# Mutations in a minibinder against a YjbQ family protein

The target is a YjbQ family protein from Chloroflexota.

Target sequence: MGKFRFTALIQHTTFSVIINENEPLLIKDVQHFLERSAPKDAYYGHNDFELRTVSMRPNECPNGHAHCQHLILGTSEIVPVIDGNPLLGEFQRVFLVELDEPKPRQIAIQVMGL

Starting binder sequence: MAEQITIDDIRFEKDADGKLRLILRFVNEKGESAETSNLIDPDRYNFIYDLDVNAESLPDQVKEHAQ

Backbone model:
Amino acid sequence: MGKFRFTALIQHTTFSVIINENEPLLIKDVQHFLERSAPKDAYYGHNDFELRTVSMRPNECPNGHAHCQHLILGTSEIVPVIDGNPLLGEFQRVFLVELDEPKPRQIAIQVMGL
Amino acid sequence: MAEQITIDDIRFEKDADGKLRLILRFVNEKGESAETSNLIDPDRYNFIYDLDVNAESLPDQVKEHAQ
């Protein structure tokens, strides 16, 4: 009898992993919720490239909304696995979510034995 | 929120030699799917995947990170 944990860690602060239902209208509701909570066109001090000196990168675009949305959605998920099967409910799926503009991303997945 | 990729199946399977493998099934918003298969042993229980949501099709959107 094999018992494991599947752990996913997002190695970015503008890209998230969540567990939710894969239903198209709900996905739109989540998009609306994120935009209402942290609008792209709001003022963020992180986007003020004349004031910000820490962690500046060349060609950085305004992404303060994506960082705030990332805080809401989160960075990691854990799924127990029993006898090779993920312990997920019928409607639960793992989503990898781009909150900024499309760009290369990395996820780290760790398998831990029990 | 620009684009999503779903991991819609997570499986652990034994191969012919009795070694454990992690199987992940990725699905994009177009409904395309691809599976990955990775050997699990005491020296390899961490896996990094590169994601490129701009890629034309799912096999190029998800790749195991080259070491």
């Amino acid at each position: 009898m094999g018992k494991f944990r599947f752990t996913a860690l997002i190695q970015h602060t503008t890209f998230s992993v969540i567990i939710n239902e894969n239903e198209p209208l709900l996905i739109k509701d989540v998009q609306h919720f994120l935009e209402r909570s942290a609008p792209k066109d709001a003022y963020y001090g992180h986007n003020d490239f004349e004031l910000r000196t820490v962690s500046m990168r060349p060609n950085e675009c305004p992404n303060g909304h994506a960082h705030c949305q990332h805080l809401i959605l989160g960075t990691s998920e854990i799924v127990p696995v029993i006898d090779g099967n993920p312990l997920l409910g019928e409607f639960q799926r793992v989503f990898l979510v781009e909150l900024d503009e499309p760009k290369p991303r990395q996820i780290a997945i760790q398998v831990m034995g029990l | 929120m620009a684009e999503q990729i779903t991991i819609d199946d997570i499986r652990f399977e034994k191969d012919a030699d009795g070694k454990l493998r992690l199987i992940l099934r990725f699905v994009n918003e177009k409904g395309e799917s691809a599976e990955t298969s990775n050997l699990i042993d005491p020296d390899r229980y961490n896996f990094i995947y590169d994601l490129d949501v701009n890629a034309e099709s799912l096999p190029d959107q998800v790749k195991e990170h080259a070491q």

All structures and changes in binding described here are computed predictions, not measurements.

## Phenylalanine in place of Tyr49

The first mutant, with phenylalanine in place of the binder's Tyr49, ranks far higher than the starting design and becomes the baseline. Tyrosine lies against target Ile107 and Ile109, with a backbone hydrogen bond to Ile107; phenylalanine keeps only the Ile109 contact. Elsewhere, binder Thr6 and Phe26 gain contacts with target Phe95 and Leu96, respectively. A ring without a hydroxyl may better suit this nonpolar surface.

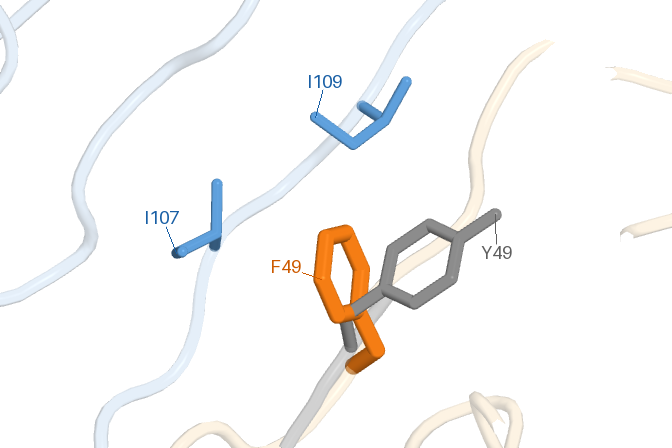
Phenylalanine (orange) in place of Tyr49 (gray), with target Ile107 and Ile109 (blue). Dashes in these pictures mark polar contacts in a single prediction; the discussion ignores those that don't recur across predictions.

## Isoleucine in place of both Gln4 and Asn46

Isoleucine in place of both Gln4 and Asn46 is predicted to diminish binding greatly, and neither is kept. Position 4 trades a hydrogen bond to the backbone of target Ile27 for contact with Phe95, while position 46 settles more closely against target Gln110. This mutant alone cannot show which mutation does the harm.

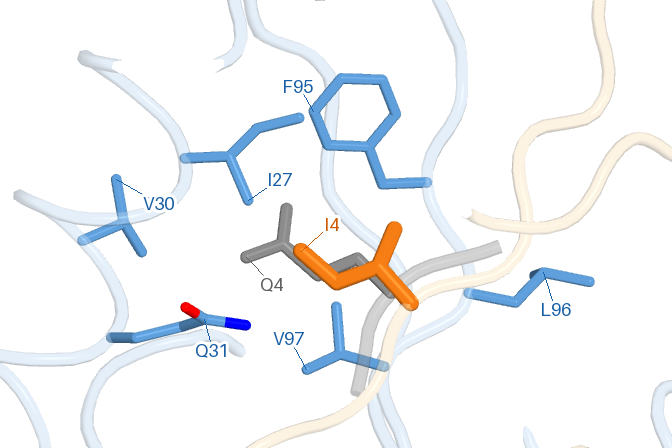
Isoleucine in place of Gln4, near target Ile27, Phe95 and Val97.

## Serine in place of Glu3

With serine in place of Glu3, the design ranks lower, so glutamate stays. Both residues form the same backbone hydrogen bond with target Glu98, leaving the result unexplained locally. Farther away, binder Leu22 and Ile40 lose their respective contacts with target Phe6 and Val111.

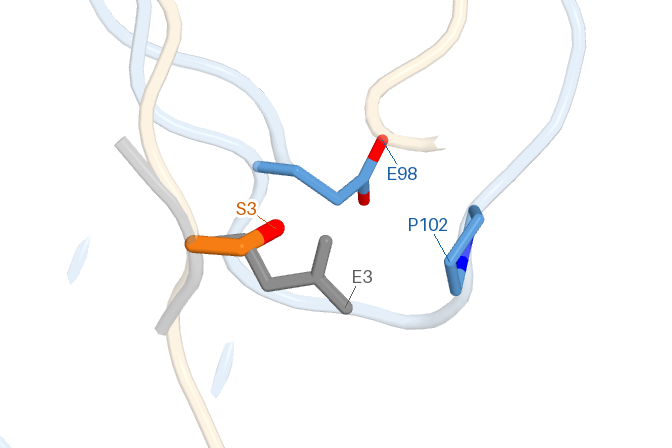
Serine in place of Glu3, with target Glu98 and Pro102.

## Lysine in place of Met1, leucine in place of His65

Lysine in place of Met1 with leucine in place of His65 is predicted to be very damaging, and the baseline stands. Methionine rests on target Gln31, whereas lysine only grazes Asp100, and nearby binder residues 2, 4 and 6 also lose contacts. Leucine lies closer to target Gln106 than histidine does, so the loosened amino terminus seems the likelier cause.

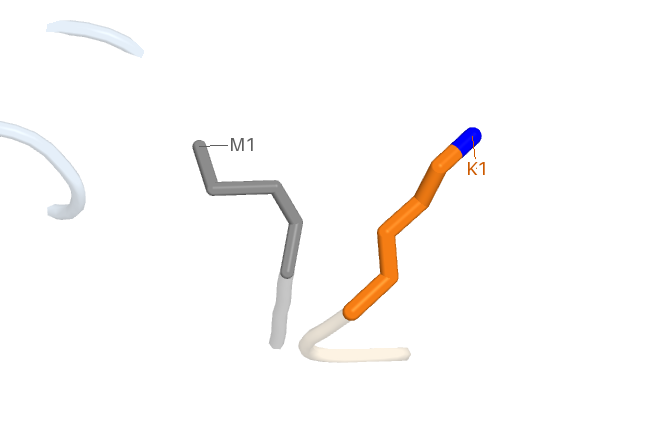
Lysine in place of Met1, with the old binder overlaid on the new pose and no target residue near enough to draw.

## Isoleucine in place of Gln4, leucine in place of Phe12

Combining isoleucine in place of Gln4 with leucine in place of Phe12 is predicted to boost binding, and both enter the baseline. Ile4 again gives up glutamine's hydrogen bond and lies against target Phe95 and Val97, natural partners for a nonpolar side chain. Leu12 keeps the contacts with target Val81 and Val111, adding Phe4 and a backbone hydrogen bond to Gly84. Either mutation could supply the gain.

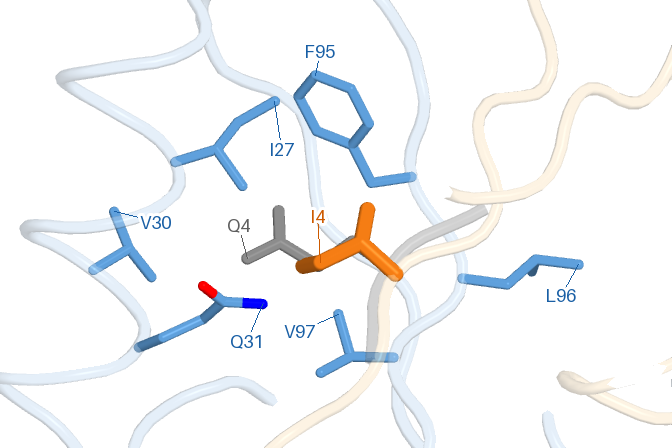
Isoleucine in place of Gln4, beside target Ile27, Phe95 and Val97.

## Isoleucine in place of Asn46

On its own, isoleucine in place of Asn46 ranks far lower and is discarded. It still touches target Gln110 but cannot reproduce asparagine's hydrogen bond. This suggests that Ile46 also harms the earlier double mutant. That mutant's baseline lacks the bond, however, so a poor fit of the branched side chain in this loop may contribute too.

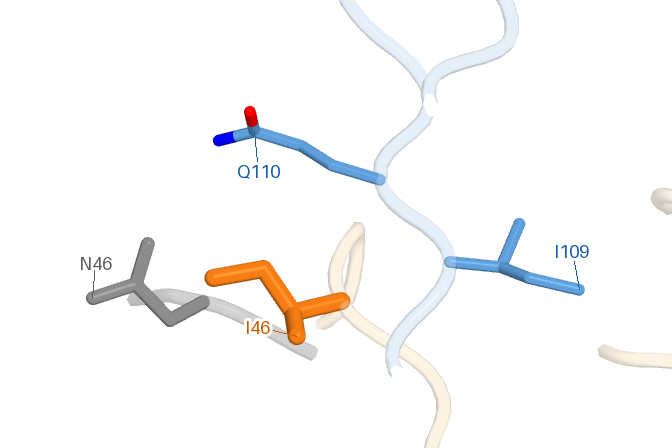
Isoleucine in place of Asn46, with target Ile109 and Gln110 and the old binder overlaid on the new pose.

## Phenylalanine in place of Tyr45

Phenylalanine in place of Tyr45 is predicted to be tolerated, ranking about level with the baseline, which is retained. Tyrosine has no lasting target contact and phenylalanine merely brushes target Met112, so the hydroxyl appears to matter little here.

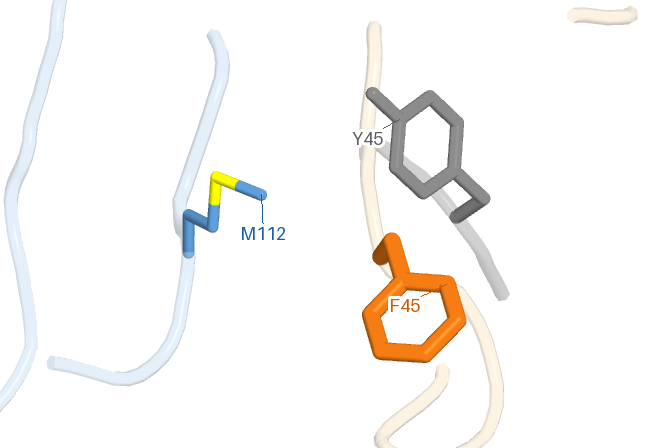
Phenylalanine in place of Tyr45, next to target Met112.

## Glutamate in place of Asp8, phenylalanine in place of Tyr45

The ranking hardly moves with glutamate in place of Asp8 and phenylalanine in place of Tyr45, and neither is adopted. Both acids only skim target Arg93, the longer one also grazing Asn22. Phe45 now lies against target Met112 and Gly113, but the added contact brings no evident advantage.

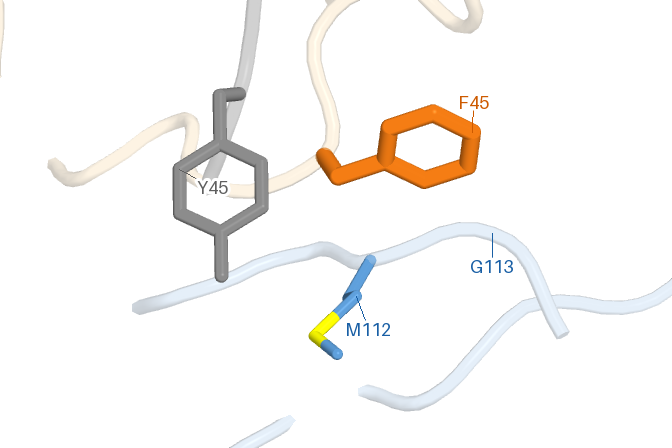
Phenylalanine in place of Tyr45, with target Met112 and Gly113 and the old binder superimposed on the new pose.

## Arginine in place of Met1, aspartate in place of Asn54

The mutant with arginine in place of Met1 and aspartate in place of Asn54 ranks lower and is set aside. Methionine's packing against target Gln31 and His32 dwindles to a glancing contact with Gln31, while position 54 shifts from target Lys103 to Pro102. The loss at position 1 echoes the lysine mutant, though again a second mutation clouds the cause.

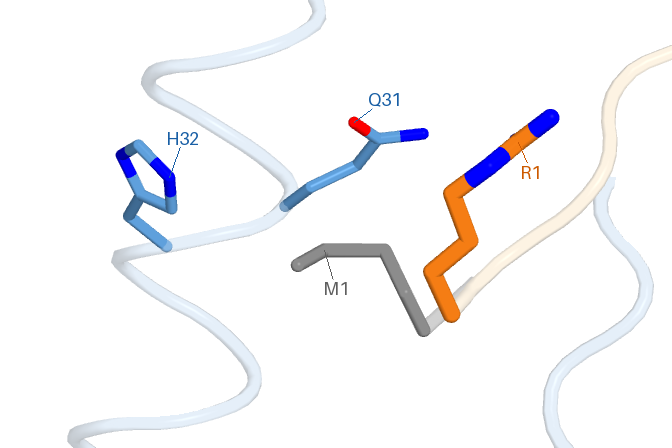
Arginine in place of binder Met1, with target Gln31 and His32.

## Lysine in place of Asn54, alanine in place of Glu56

Lysine in place of Asn54 and alanine in place of Glu56 are together predicted to diminish binding, so the baseline is unchanged. Position 54 again moves from target Lys103 to Pro102, and the short alanine loses glutamate's contact with that proline. Hydrogen bonds from binder Glu29 to target Gln31 and from binder Asn46 to target Gln110 also disappear, which may add to the cost.

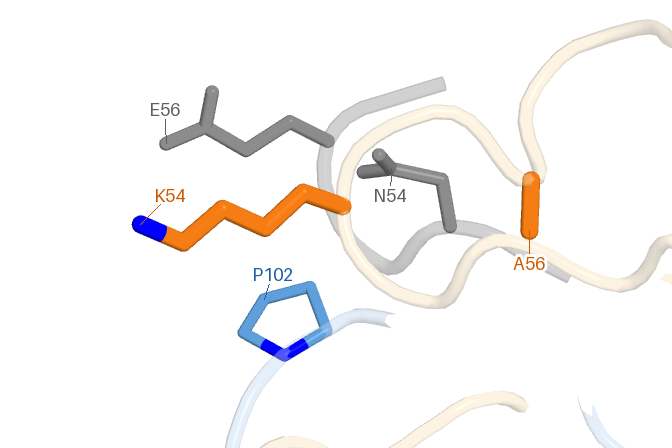
Lysine in place of Asn54 and alanine in place of Glu56, near target Pro102, with the old binder overlaid on the new pose.

## Arginine in place of Lys14

Arginine in place of Lys14 is predicted to be neutral and is not carried forward. Both long, positively charged side chains rest against the target's Met1, consistent with a conservative exchange.

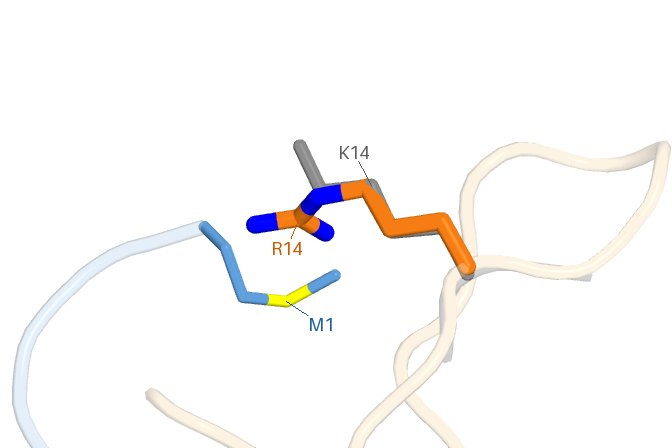
Arginine in place of Lys14, beside target Met1.

## Glycine in place of Val53

Glycine in place of Val53 is predicted to be severely damaging, and valine stays. Valine nestles against target Leu96 and Ile107 and makes a backbone hydrogen bond to Arg105, whereas glycine holds no stable contact. Removing the side chain probably both empties a hydrophobic site and makes the strand too flexible to stay paired there.

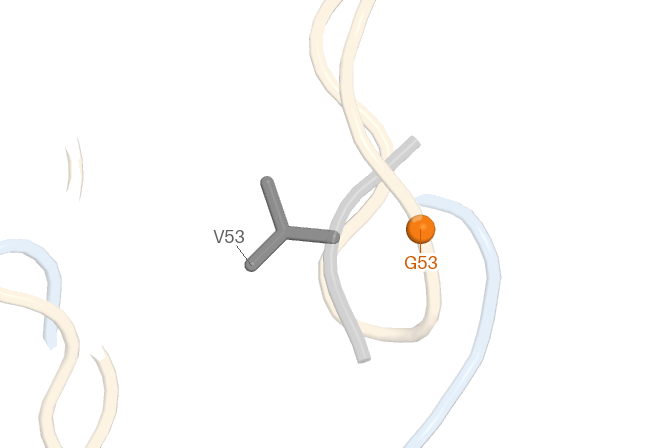
Glycine in place of Val53, with the old binder overlaid on the new pose and no target residue close enough to show.

## Alanine in place of Asp50, glutamate in place of Asp52

With alanine in place of Asp50 and glutamate in place of Asp52, the mutant ranks about the same, and the baseline remains. Position 50 stays at the fringe of target Ile107 and Ala108. The longer Glu52 turns marginal contacts into packing against target Pro104 and Gln106 and a hydrogen bond to the latter, yet no net benefit is predicted.

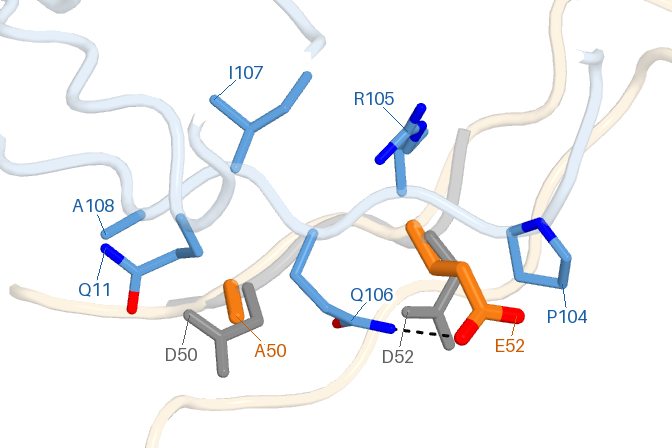
Alanine in place of Asp50 and glutamate in place of Asp52, along target Pro104 to Ala108.

## Alanine in place of Leu12, asparagine in place of Asp50

Alanine in place of Leu12 with asparagine in place of Asp50 is predicted to be advantageous, and this mutant becomes the baseline. Ala12 lets go of target Val81 and Val111 but keeps Phe4 and the backbone bond to Gly84. Binder Leu22 and Ile40 now reach target Phe4, perhaps because alanine leaves room. Asn50 lies against target Gln106, which aspartate only brushes. The two contributions cannot be separated.

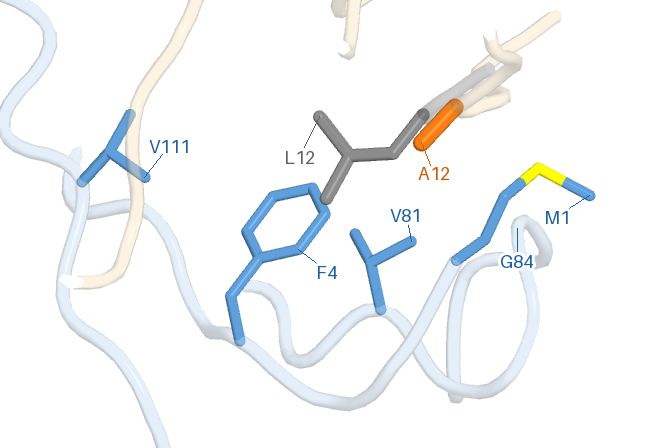
Alanine in place of Leu12, among target Phe4, Val81, Gly84 and Val111.

## Alanine in place of Ile10, leucine in place of Arg11

The design ranks far lower with alanine in place of Ile10 and leucine in place of Arg11, and both are dropped. Isoleucine contacts target Phe6 and Pro86, while alanine scarcely reaches Pro86; binder Leu20 and Leu22 also lose target Phe4. Position 11 only grazes target Gly84 in either form, so lost hydrophobic bulk at position 10 is the more plausible cause.

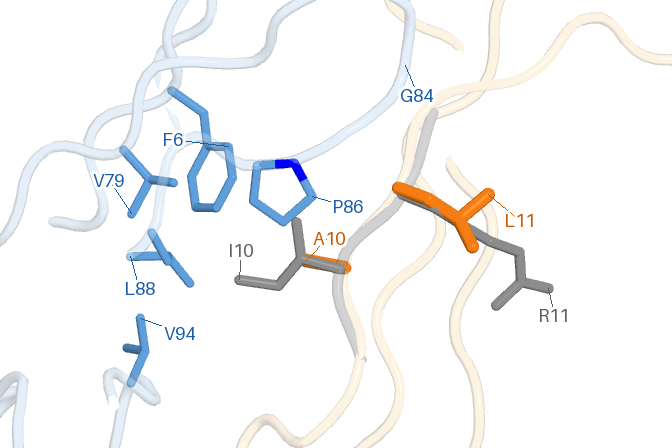
Alanine in place of Ile10 and leucine in place of Arg11, near target Phe6, Gly84 and Pro86.

## Asparagine in place of Met1

Asparagine in place of Met1 is predicted to diminish binding sharply and is not kept. Methionine's contacts with target Gln31 and His32 vanish, and binder Leu20 and Pro42 lose contacts too. This single mutation supports the inference from the lysine and arginine mutants that the target helix prefers a nonpolar side chain here.

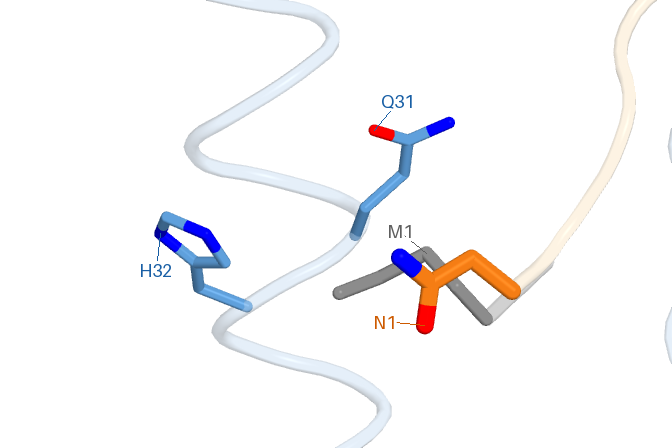
Asparagine in place of binder Met1, with target Gln31 and His32.

## The final design and what the target favors

The best design overall carries isoleucine in place of Gln4, alanine in place of Phe12, phenylalanine in place of Tyr49 and asparagine in place of Asp50. It ranks far higher than the start, and its interface is predicted with confidence.

Final binder sequence: MAEIITIDDIRAEKDADGKLRLILRFVNEKGESAETSNLIDPDRYNFIFNLDVNAESLPDQVKEHAQ

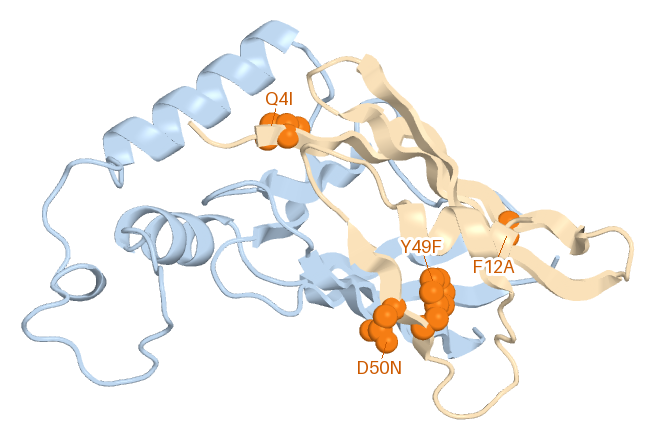
The final complex, with the target pale blue, the binder pale orange and side chains that differ from the start as orange spheres.

The predictions favor a binder that pairs its backbone with two target strands: binder residues 3, 5 and 7 with target Glu98, Leu96 and Val94, and binder residues 47, 49, 51 and 53 with target Val111, Ile109, Ile107 and Arg105. Around this framework, single mutations give the clearest guidance. They favor phenylalanine over tyrosine at position 49, against target Ile109; a hydrophobic valine at 53, against target Leu96 and Ile107; methionine at 1, on the target helix; and a polar asparagine at 46, beside target Gln110.

Paired mutations suggest, less firmly, isoleucine at binder positions 4 and 10, a small residue at 12 and a neutral amide at 50. Positions 8, 14, 45 and 52 tolerate the conservative mutations tried, with no predicted gain even where contacts increase. The predictions disfavor polar or charged residues at position 1, serine at 3, isoleucine at 46, and the removal of hydrophobic bulk at 53 and probably at 10. Charged residues at 54 also warrant caution, although they appear only alongside other mutations.